The target is a MATH domain-containing protein from Bilateria.

Target sequence: MSRVPSPPPPAEMSSGPVAESWCYTQIKVVKFSYMWTINNFSFCREEMGEVIKSSTFSSGANDKLKWCLRVNPKGLDEESKDYLSLYLLLVSCPKAEVRAKFKFSILNAKGEETKAMESQRAYRFVQGKDWGFKKFIRRDFLLDEANGLLPDDKLTLFCEAVSI

Starting minibinder sequence: GEYIFKDISEDEYDEFEEKAIEIVRKKFEKIAKKEDYEIVDDMGGYQPDDGILKIILTFKDKNGNEKTFDYELDKKEIKKLLKELRQ

Predicted starting complex, target first:
């Protein structure tokens, strides 16, 4: 989000000061996205609690932040064993913290976003912290070919984020 | 589905989220005490297709190990809580 600059104040009348001053401040907002395709998804050997990590990525804004996605193909724990879990991880951060709003979706065979889940606000990340959804999508739904989410046995995860 | 928070301001949503988190923290208070965990962070996530709000808590033990819990609020629970906050 960016601020639109305000117009200058109107000129003052003869009885007031002849000088006027103003300021505006622009908050830097960095938008980025990452698409992660996992091939041969139905053959994943990861058991409950085991993780697959994406490559690290950055926003391209030279903010020196590095992120990755983490997925648990069979959930984090017994409660989520029937689900795929999905997380955004802040791998490295030169500042004490960053705040980010994020959204996950699955791209179908037509490249359309489906099954979206998103954070309600920008939330605090520190280096090594992740946020995400333990029950992102049910495995039986994902693996059902009728739902069209694994074309050619490829899972394509899409993350859109805004860091502040 | 209709975005359930469309008719409330950002400030009102923030108040709602704080209250929802408080309720969820209370549900896990006994477990946290028993396991010697501290609830150190939280977030809210939303799935528009079914109108589920997820309240996610981060627990940290004394060694710095973290664990998260996801708690789901459906449309009825969200509307009930909003109604209680507006009384």
């Amino acid at each position: 989000m960016s601020r639109v600059p305000s117009p200058p104040p109107p000129a003052e009348m003869s009885s007031g000061p002849v000088a006027e001053s103003w300021c505006y401040t622009q908050i830097k907002v960095v938008k980025f996205s990452y698409m992660w395709t996992i091939n041969n998804f139905s053959f994943c050997r990861e058991e409950m609690g085991e993780v697959i990590k994406s490559s690290t990525f950055s926003s391209g804004a030279n903010d020196k932040l590095k992120w990755c996605l983490r997925v648990n193909p069979k959930g984090l724990d017994e409660e989520s064993k029937d689900y795929l879990s999905l997380y955004l991880l802040l791998v490295s951060c030169p500042k004490a913290e960053v705040r980010a709003k994020f959204k996950f979706s699955i791209l179908n065979a037509k490249g359309e976003e489906t099954k979206a889940m998103e954070s309600q606000r920008a939330y605090r990340f520190v280096q090594g912290k992740d946020w995400g959804f333990k029950k992102f999508i049910r495995r039986d739904f994902l693996l059902d070919e009728a739902n069209g989410l694994l074309p050619d046995d490829k899972l394509t995860l899409f993350c859109e984020a805004v860091s502040i | 589905g209709e975005y359930i928070f469309k008719d409330i301001s950002e400030d009102e949503y923030d108040e709602f989220e704080e209250k929802a988190i408080e309720i969820v923290r209370k549900k896990f208070e006994k477990i946290a005490k028993k396991e010697d965990y501290e609830i150190v962070d939280d977030m809210g996530g939303y799935q528009p297709d079914d109108g589920i709000l997820k309240i996610i808590l981060t627990f940290k033990d004394k060694n710095g190990n973290e664990k998260t819990f996801d708690y789901e609020l459906d449309k009825k629970e969200i509307k009930k809580l909003l109604k209680e906050l507006r009384q």

All structures and binding effects described here come from prediction, and none from measurement.

The first mutant, E10->Y/E17->R, alters two acidic residues in the binder's first helix: E10 rests against target R121, and E17 lies against and hydrogen-bonds to target Y123. It is predicted to bind far more loosely than the starting design, which remains the reference. No reliable pose emerges. Losing negative charge and adding an arginine near R121 may be unfavorable, although the two substitutions cannot be separated.

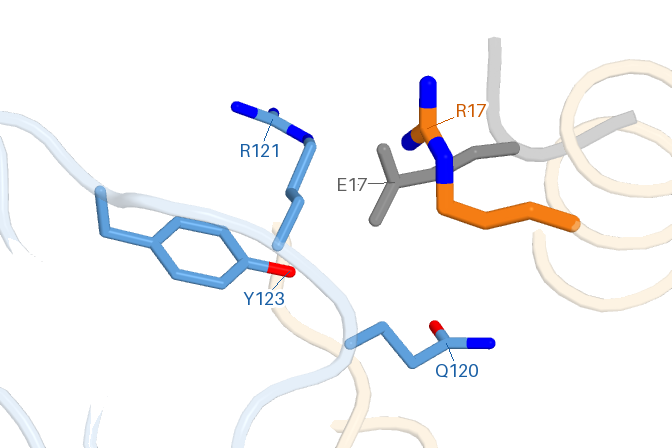
E17->R beside target Q120, R121 and Y123; in the close-ups the old side chain is gray, the new one orange and target residues blue. These views use one predicted model apiece and draw its polar contacts as dashes; the discussion ignores those that don't recur across predictions.

G44->L/Y46->W lies in the binder's first strand, where G44 bonds through its backbone to target Q120 and Y123, and Y46 pairs with the backbone of target E118 while leaning on Q120. Should the binder carry both, its affinity is expected to rise, and this mutant becomes the reference. The backbone bonds persist, L44 adds packing against Q120, and W46 covers both E118 and Q120. Binder E17 also trades its hydrogen bond to Y123 for a salt bridge with target R121. Larger side chains probably bury more of the paired strands, but neither can be credited alone.

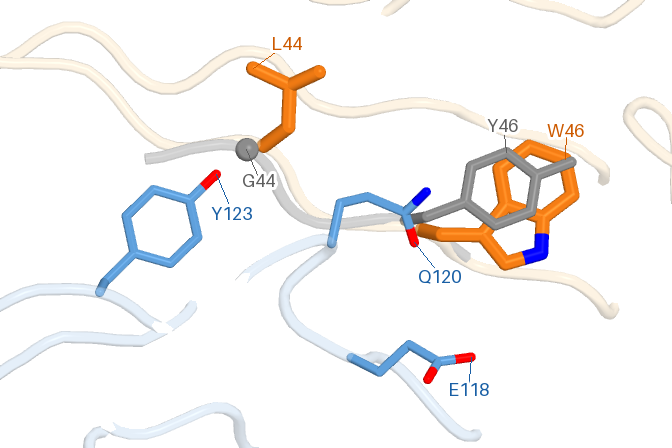
G44->L/Y46->W with target E118, Q120 and Y123.

D42->A trims a first-strand residue that only grazes target Y123 and W131. The substitution greatly weakens predicted affinity and is discarded. The complex can no longer be modelled with confidence, which such marginal contacts do not explain.

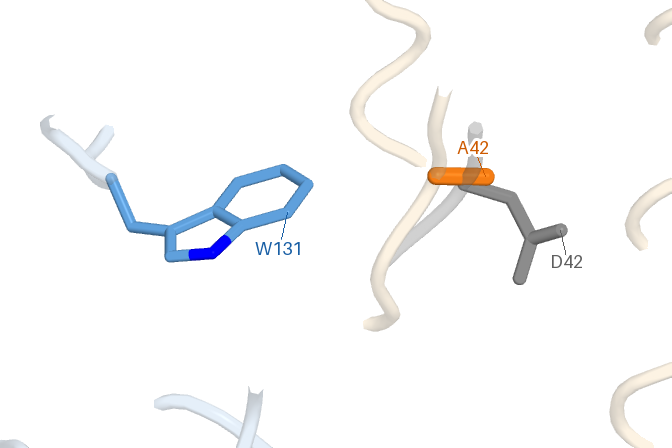
D42->A near target W131.

D49->E lengthens a binder loop residue that hydrogen-bonds to the backbone of target K115. It strengthens predicted binding and is carried into the reference. E49 keeps that bond, lies along K115 and forms a salt bridge with it, while binder Q47 and D70 gain contacts with target K115 and K134, respectively. The extra methylene plausibly brings the carboxylate within reach of the lysine's charge.

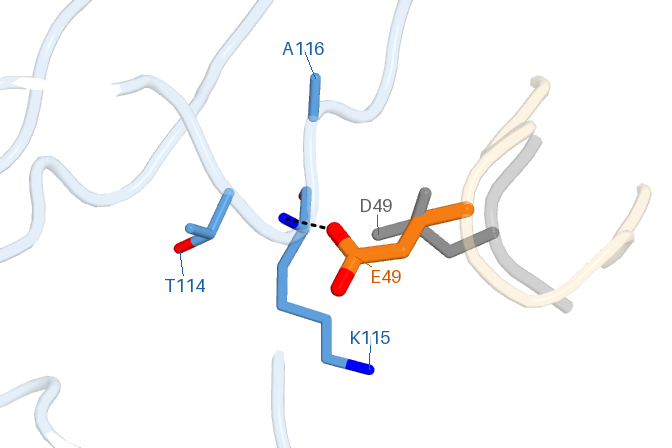
D49->E with target T114, K115 and A116.

W46->N replaces the binder tryptophan that pairs with target E118 and rests on Q120. If it is made, binding is likely to be poorer, so tryptophan stays. Asparagine preserves the backbone pairing, touches E118 and hydrogen-bonds to Q120, but binder Q47 and E49 stop packing against target K115. A small polar group apparently cannot make up for a broad ring here.

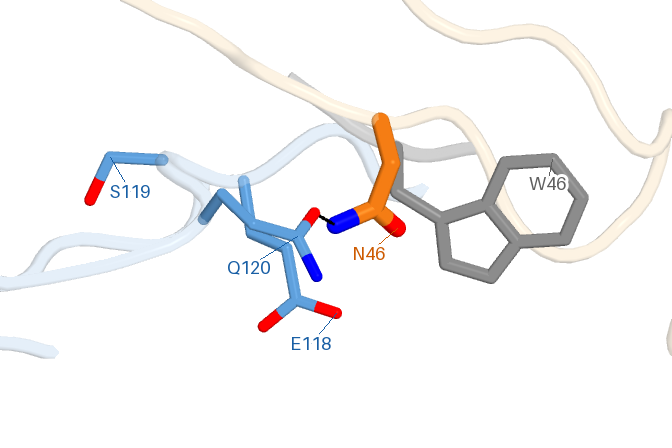
W46->N with target E118, S119 and Q120.

M43->I/W46->H changes the same tryptophan together with binder M43, which sits among target F102, Y123, W131 and F133. Adding this pair should make binding much weaker, and the reference stands. The model finds no dependable pose. Branched isoleucine may fit the aromatic pocket less well than flexible methionine, and histidine offers less surface than tryptophan, so either could be responsible.

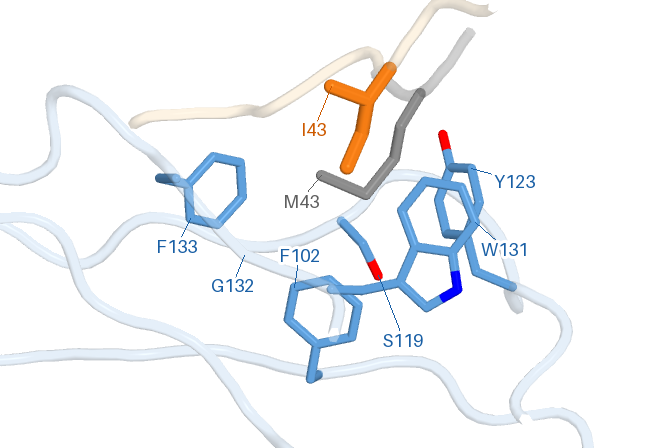
M43->I with target F102, S119, Y123, W131, G132 and F133.

D14->E extends a residue of the binder's first helix that forms a salt bridge with target R121. The mutant is probably indistinguishable from the reference in affinity and is not adopted. E14 makes no persistent contact with the target, suggesting that this particular bridge contributes little.

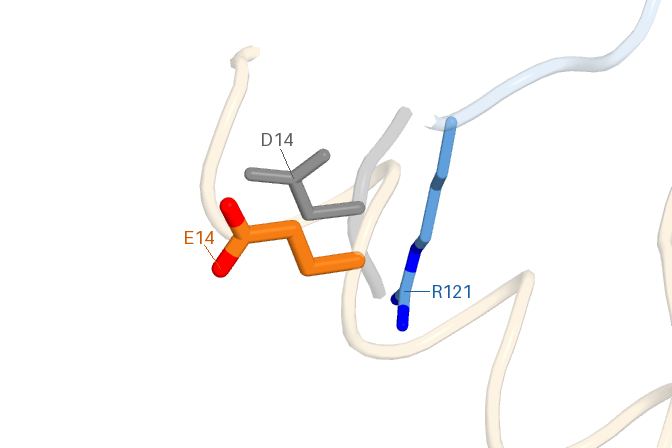
D14->E near target R121.

E49->F/D50->H replaces two neighboring acids in the binder loop, both salt-bridged to target K115. With these substitutions, affinity is expected to fall sharply, and both acids are retained. No convincing pose is obtained. Removing the loop's charge partners for K115 is a likely cause, though the added ring bulk may also matter.

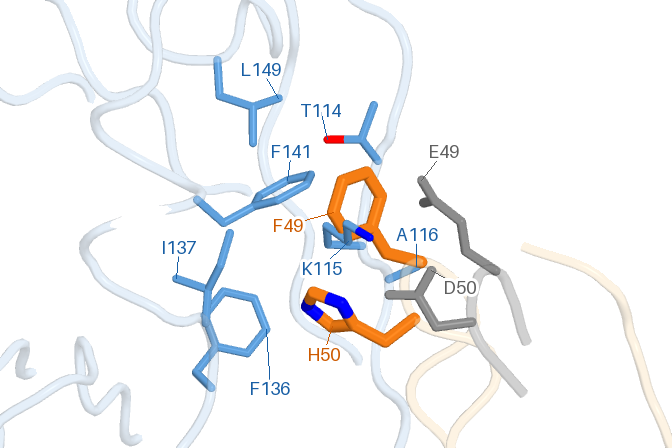
E49->F/D50->H laid onto the earlier design's pose, with target T114, K115, A116, F136, I137, F141 and L149.

L44->V shortens the first-strand residue that packs against target Q120 and bonds through its backbone to Q120 and Y123. The substitution improves predicted affinity, and the mutant becomes the reference. Valine makes the same contacts, so these do not account for the gain. Its β-branched side chain favors an extended backbone and may steady the strand for pairing.

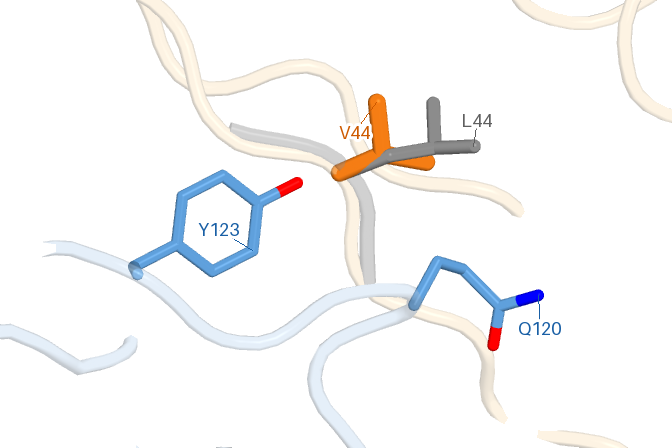
L44->V with target Q120 and Y123.

G45->A adds a methyl group to the next binder position, where glycine scarcely meets target E118, S119, Q120 and F133. It leaves predicted binding essentially unchanged, and glycine is kept. A45 packs against F133, but binder E49 loses its salt bridge to target K115. Small gains and losses around the interface seem to cancel.

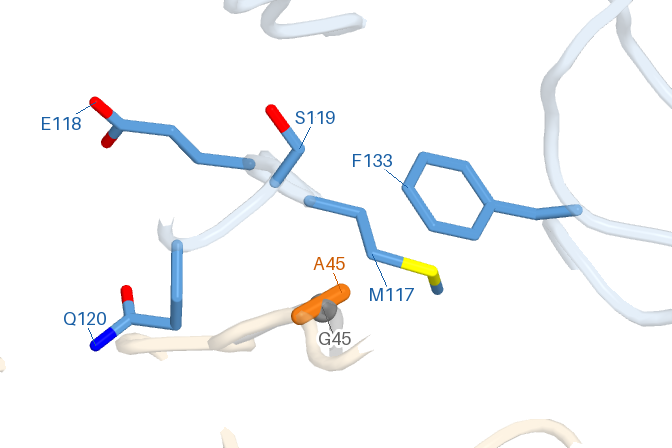
G45->A with target M117, E118, S119, Q120 and F133.

D42->A/K54->F combines the earlier alanine substitution, at the fringe of target Y123 and W131, with a change in the binder's second strand, where K54 rests on target M117 and hydrogen-bonds to the backbone of K135. If both are made, binding is likely to be poorer, and neither is kept. A42 remains peripheral, while F54 packs against M117 and F133 without the hydrogen bond, and binder M43 loses contact with F133. A pose survives this time, so alanine at 42 does not always prevent docking.

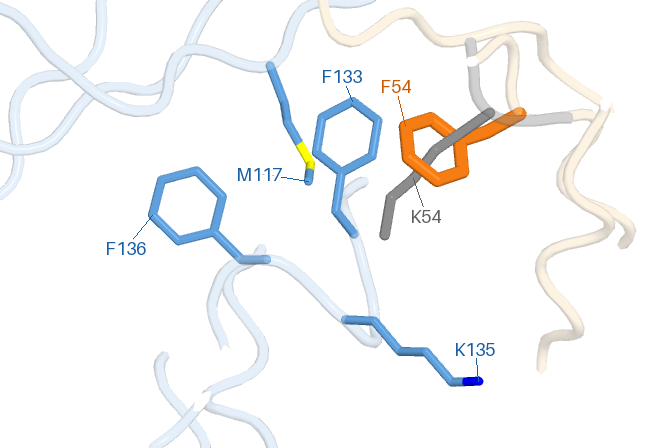
K54->F with target M117, F133, K135 and F136.

E17->D shortens the binder helix residue now salt-bridged to target R121. This substitution should make binding far weaker, so glutamate remains. D17 still forms the bridge, and the only contact lost is the hydrogen bond from binder Y13 to target Q120, which hardly explains so large an effect. Aspartate's shorter reach and lower helix propensity may disturb how the helix sits.

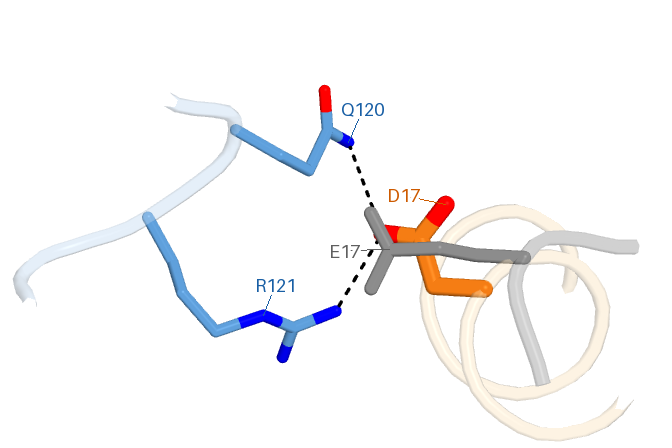
E17->D with target Q120 and R121.

F69->K concerns the binder's third strand, where phenylalanine lies against target E79. Its predicted affinity is much like that of the reference, which is retained. K69 forms a salt bridge with E79, but neighboring binder D70 loses its hydrogen bonds to the backbone of target K134 and K135. The new charge pair may merely offset that loss.

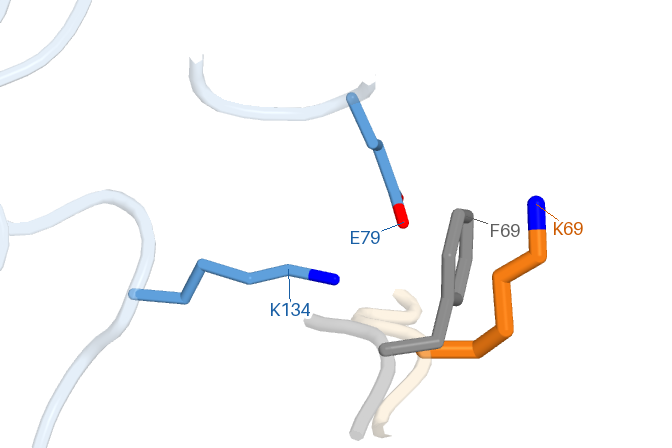
F69->K with target E79 and K134.

Q47->K places a positive charge on the first-strand residue that contacts target K115 and M117. Should the binder carry it, affinity is expected to hold steady, and the reference is unchanged. K47 keeps only the M117 contact, and binder D50 loses its bridge to K115. New packing by binder W46, P48 and L53 may compensate.

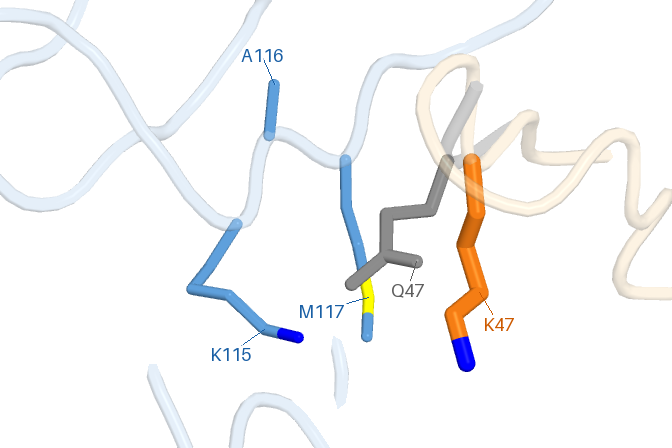
Q47->K with target K115, A116 and M117.

V44->L/P48->V restores leucine at the binder position paired with target Q120 and replaces a loop proline that only brushes target A116. The combination weakens predicted affinity and is set aside. L44 keeps valine's contacts and V48 finds no stable partner, but the pose shifts, breaking the salt bridges from binder D14 and E17 to target R121. Leucine has already proved less favorable in prediction, and losing proline may additionally loosen the loop.

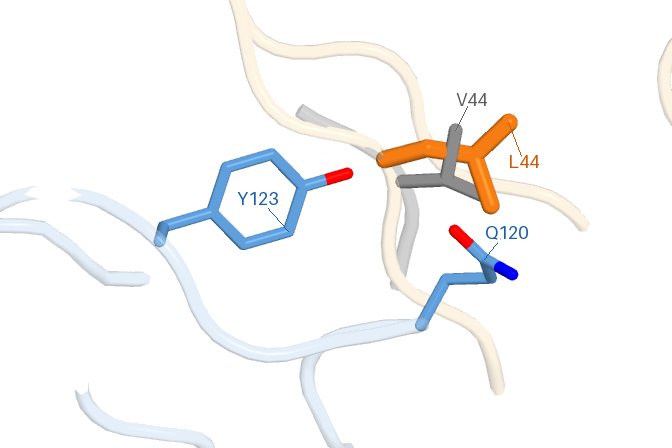
V44->L with target Q120 and Y123.

D50->E/K54->F lengthens a binder acid bridged to target K115 and again replaces the lysine that contacts target M117 and K135. It leaves computed binding about where it was and is not carried forward. E50 preserves the bridge, and F54 packs against M117 and F133. This tolerance of phenylalanine hints that D42->A caused the earlier decline, although E50 could be masking a cost.

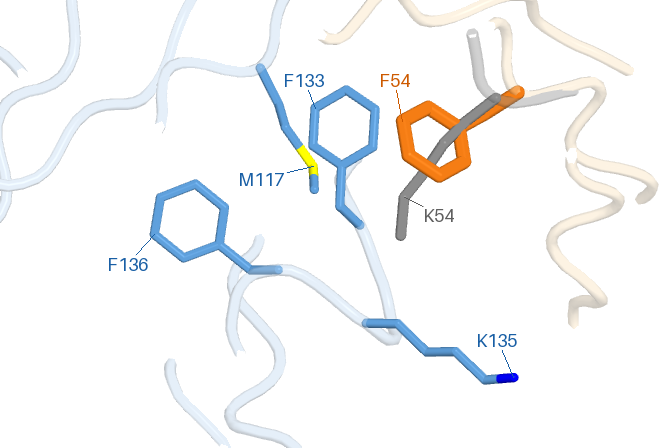
K54->F with target M117, F133, K135 and F136.

The best design overall carries G44->V/Y46->W/D49->E relative to the start. It is predicted to bind far better, with a confidently modelled interface.

Final sequence: GEYIFKDISEDEYDEFEEKAIEIVRKKFEKIAKKEDYEIVDDMVGWQPEDGILKIILTFKDKNGNEKTFDYELDKKEIKKLLKELRQ

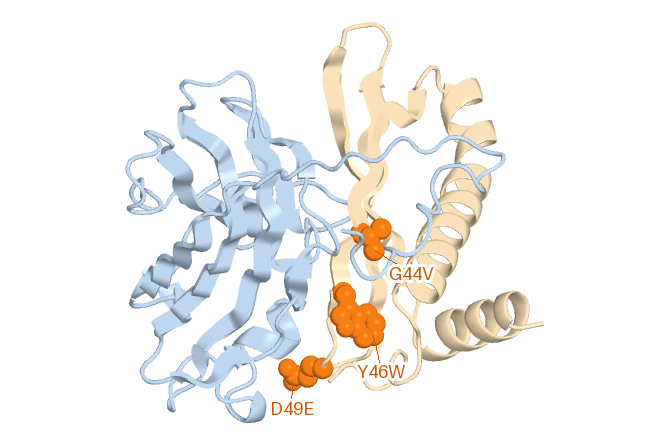
The final complex, with the target pale blue, the binder pale orange and the side chains that differ from the start as orange spheres.

The predictions favor a binder whose first strand pairs with the backbone of target E118 and Q120, with valine in preference to leucine at position 44 and a broad aromatic ring at 46. Beside them, binder M43 fills the pocket lined by target F102, Y123, W131 and F133, although it is never varied alone. Acidic residues suit the basic flanks of this site: glutamate at 49 and either acid at 50 for target K115, and glutamate specifically at 17 for target R121.

Binder positions 14, 45, 47, 54 and 69 appear more permissive, and an added contact or salt bridge there need not improve predicted affinity. The models disfavor stripping the acids that face K115 or R121, shortening E17, shrinking W46 and replacing D42 with alanine, even though that aspartate hardly meets the target.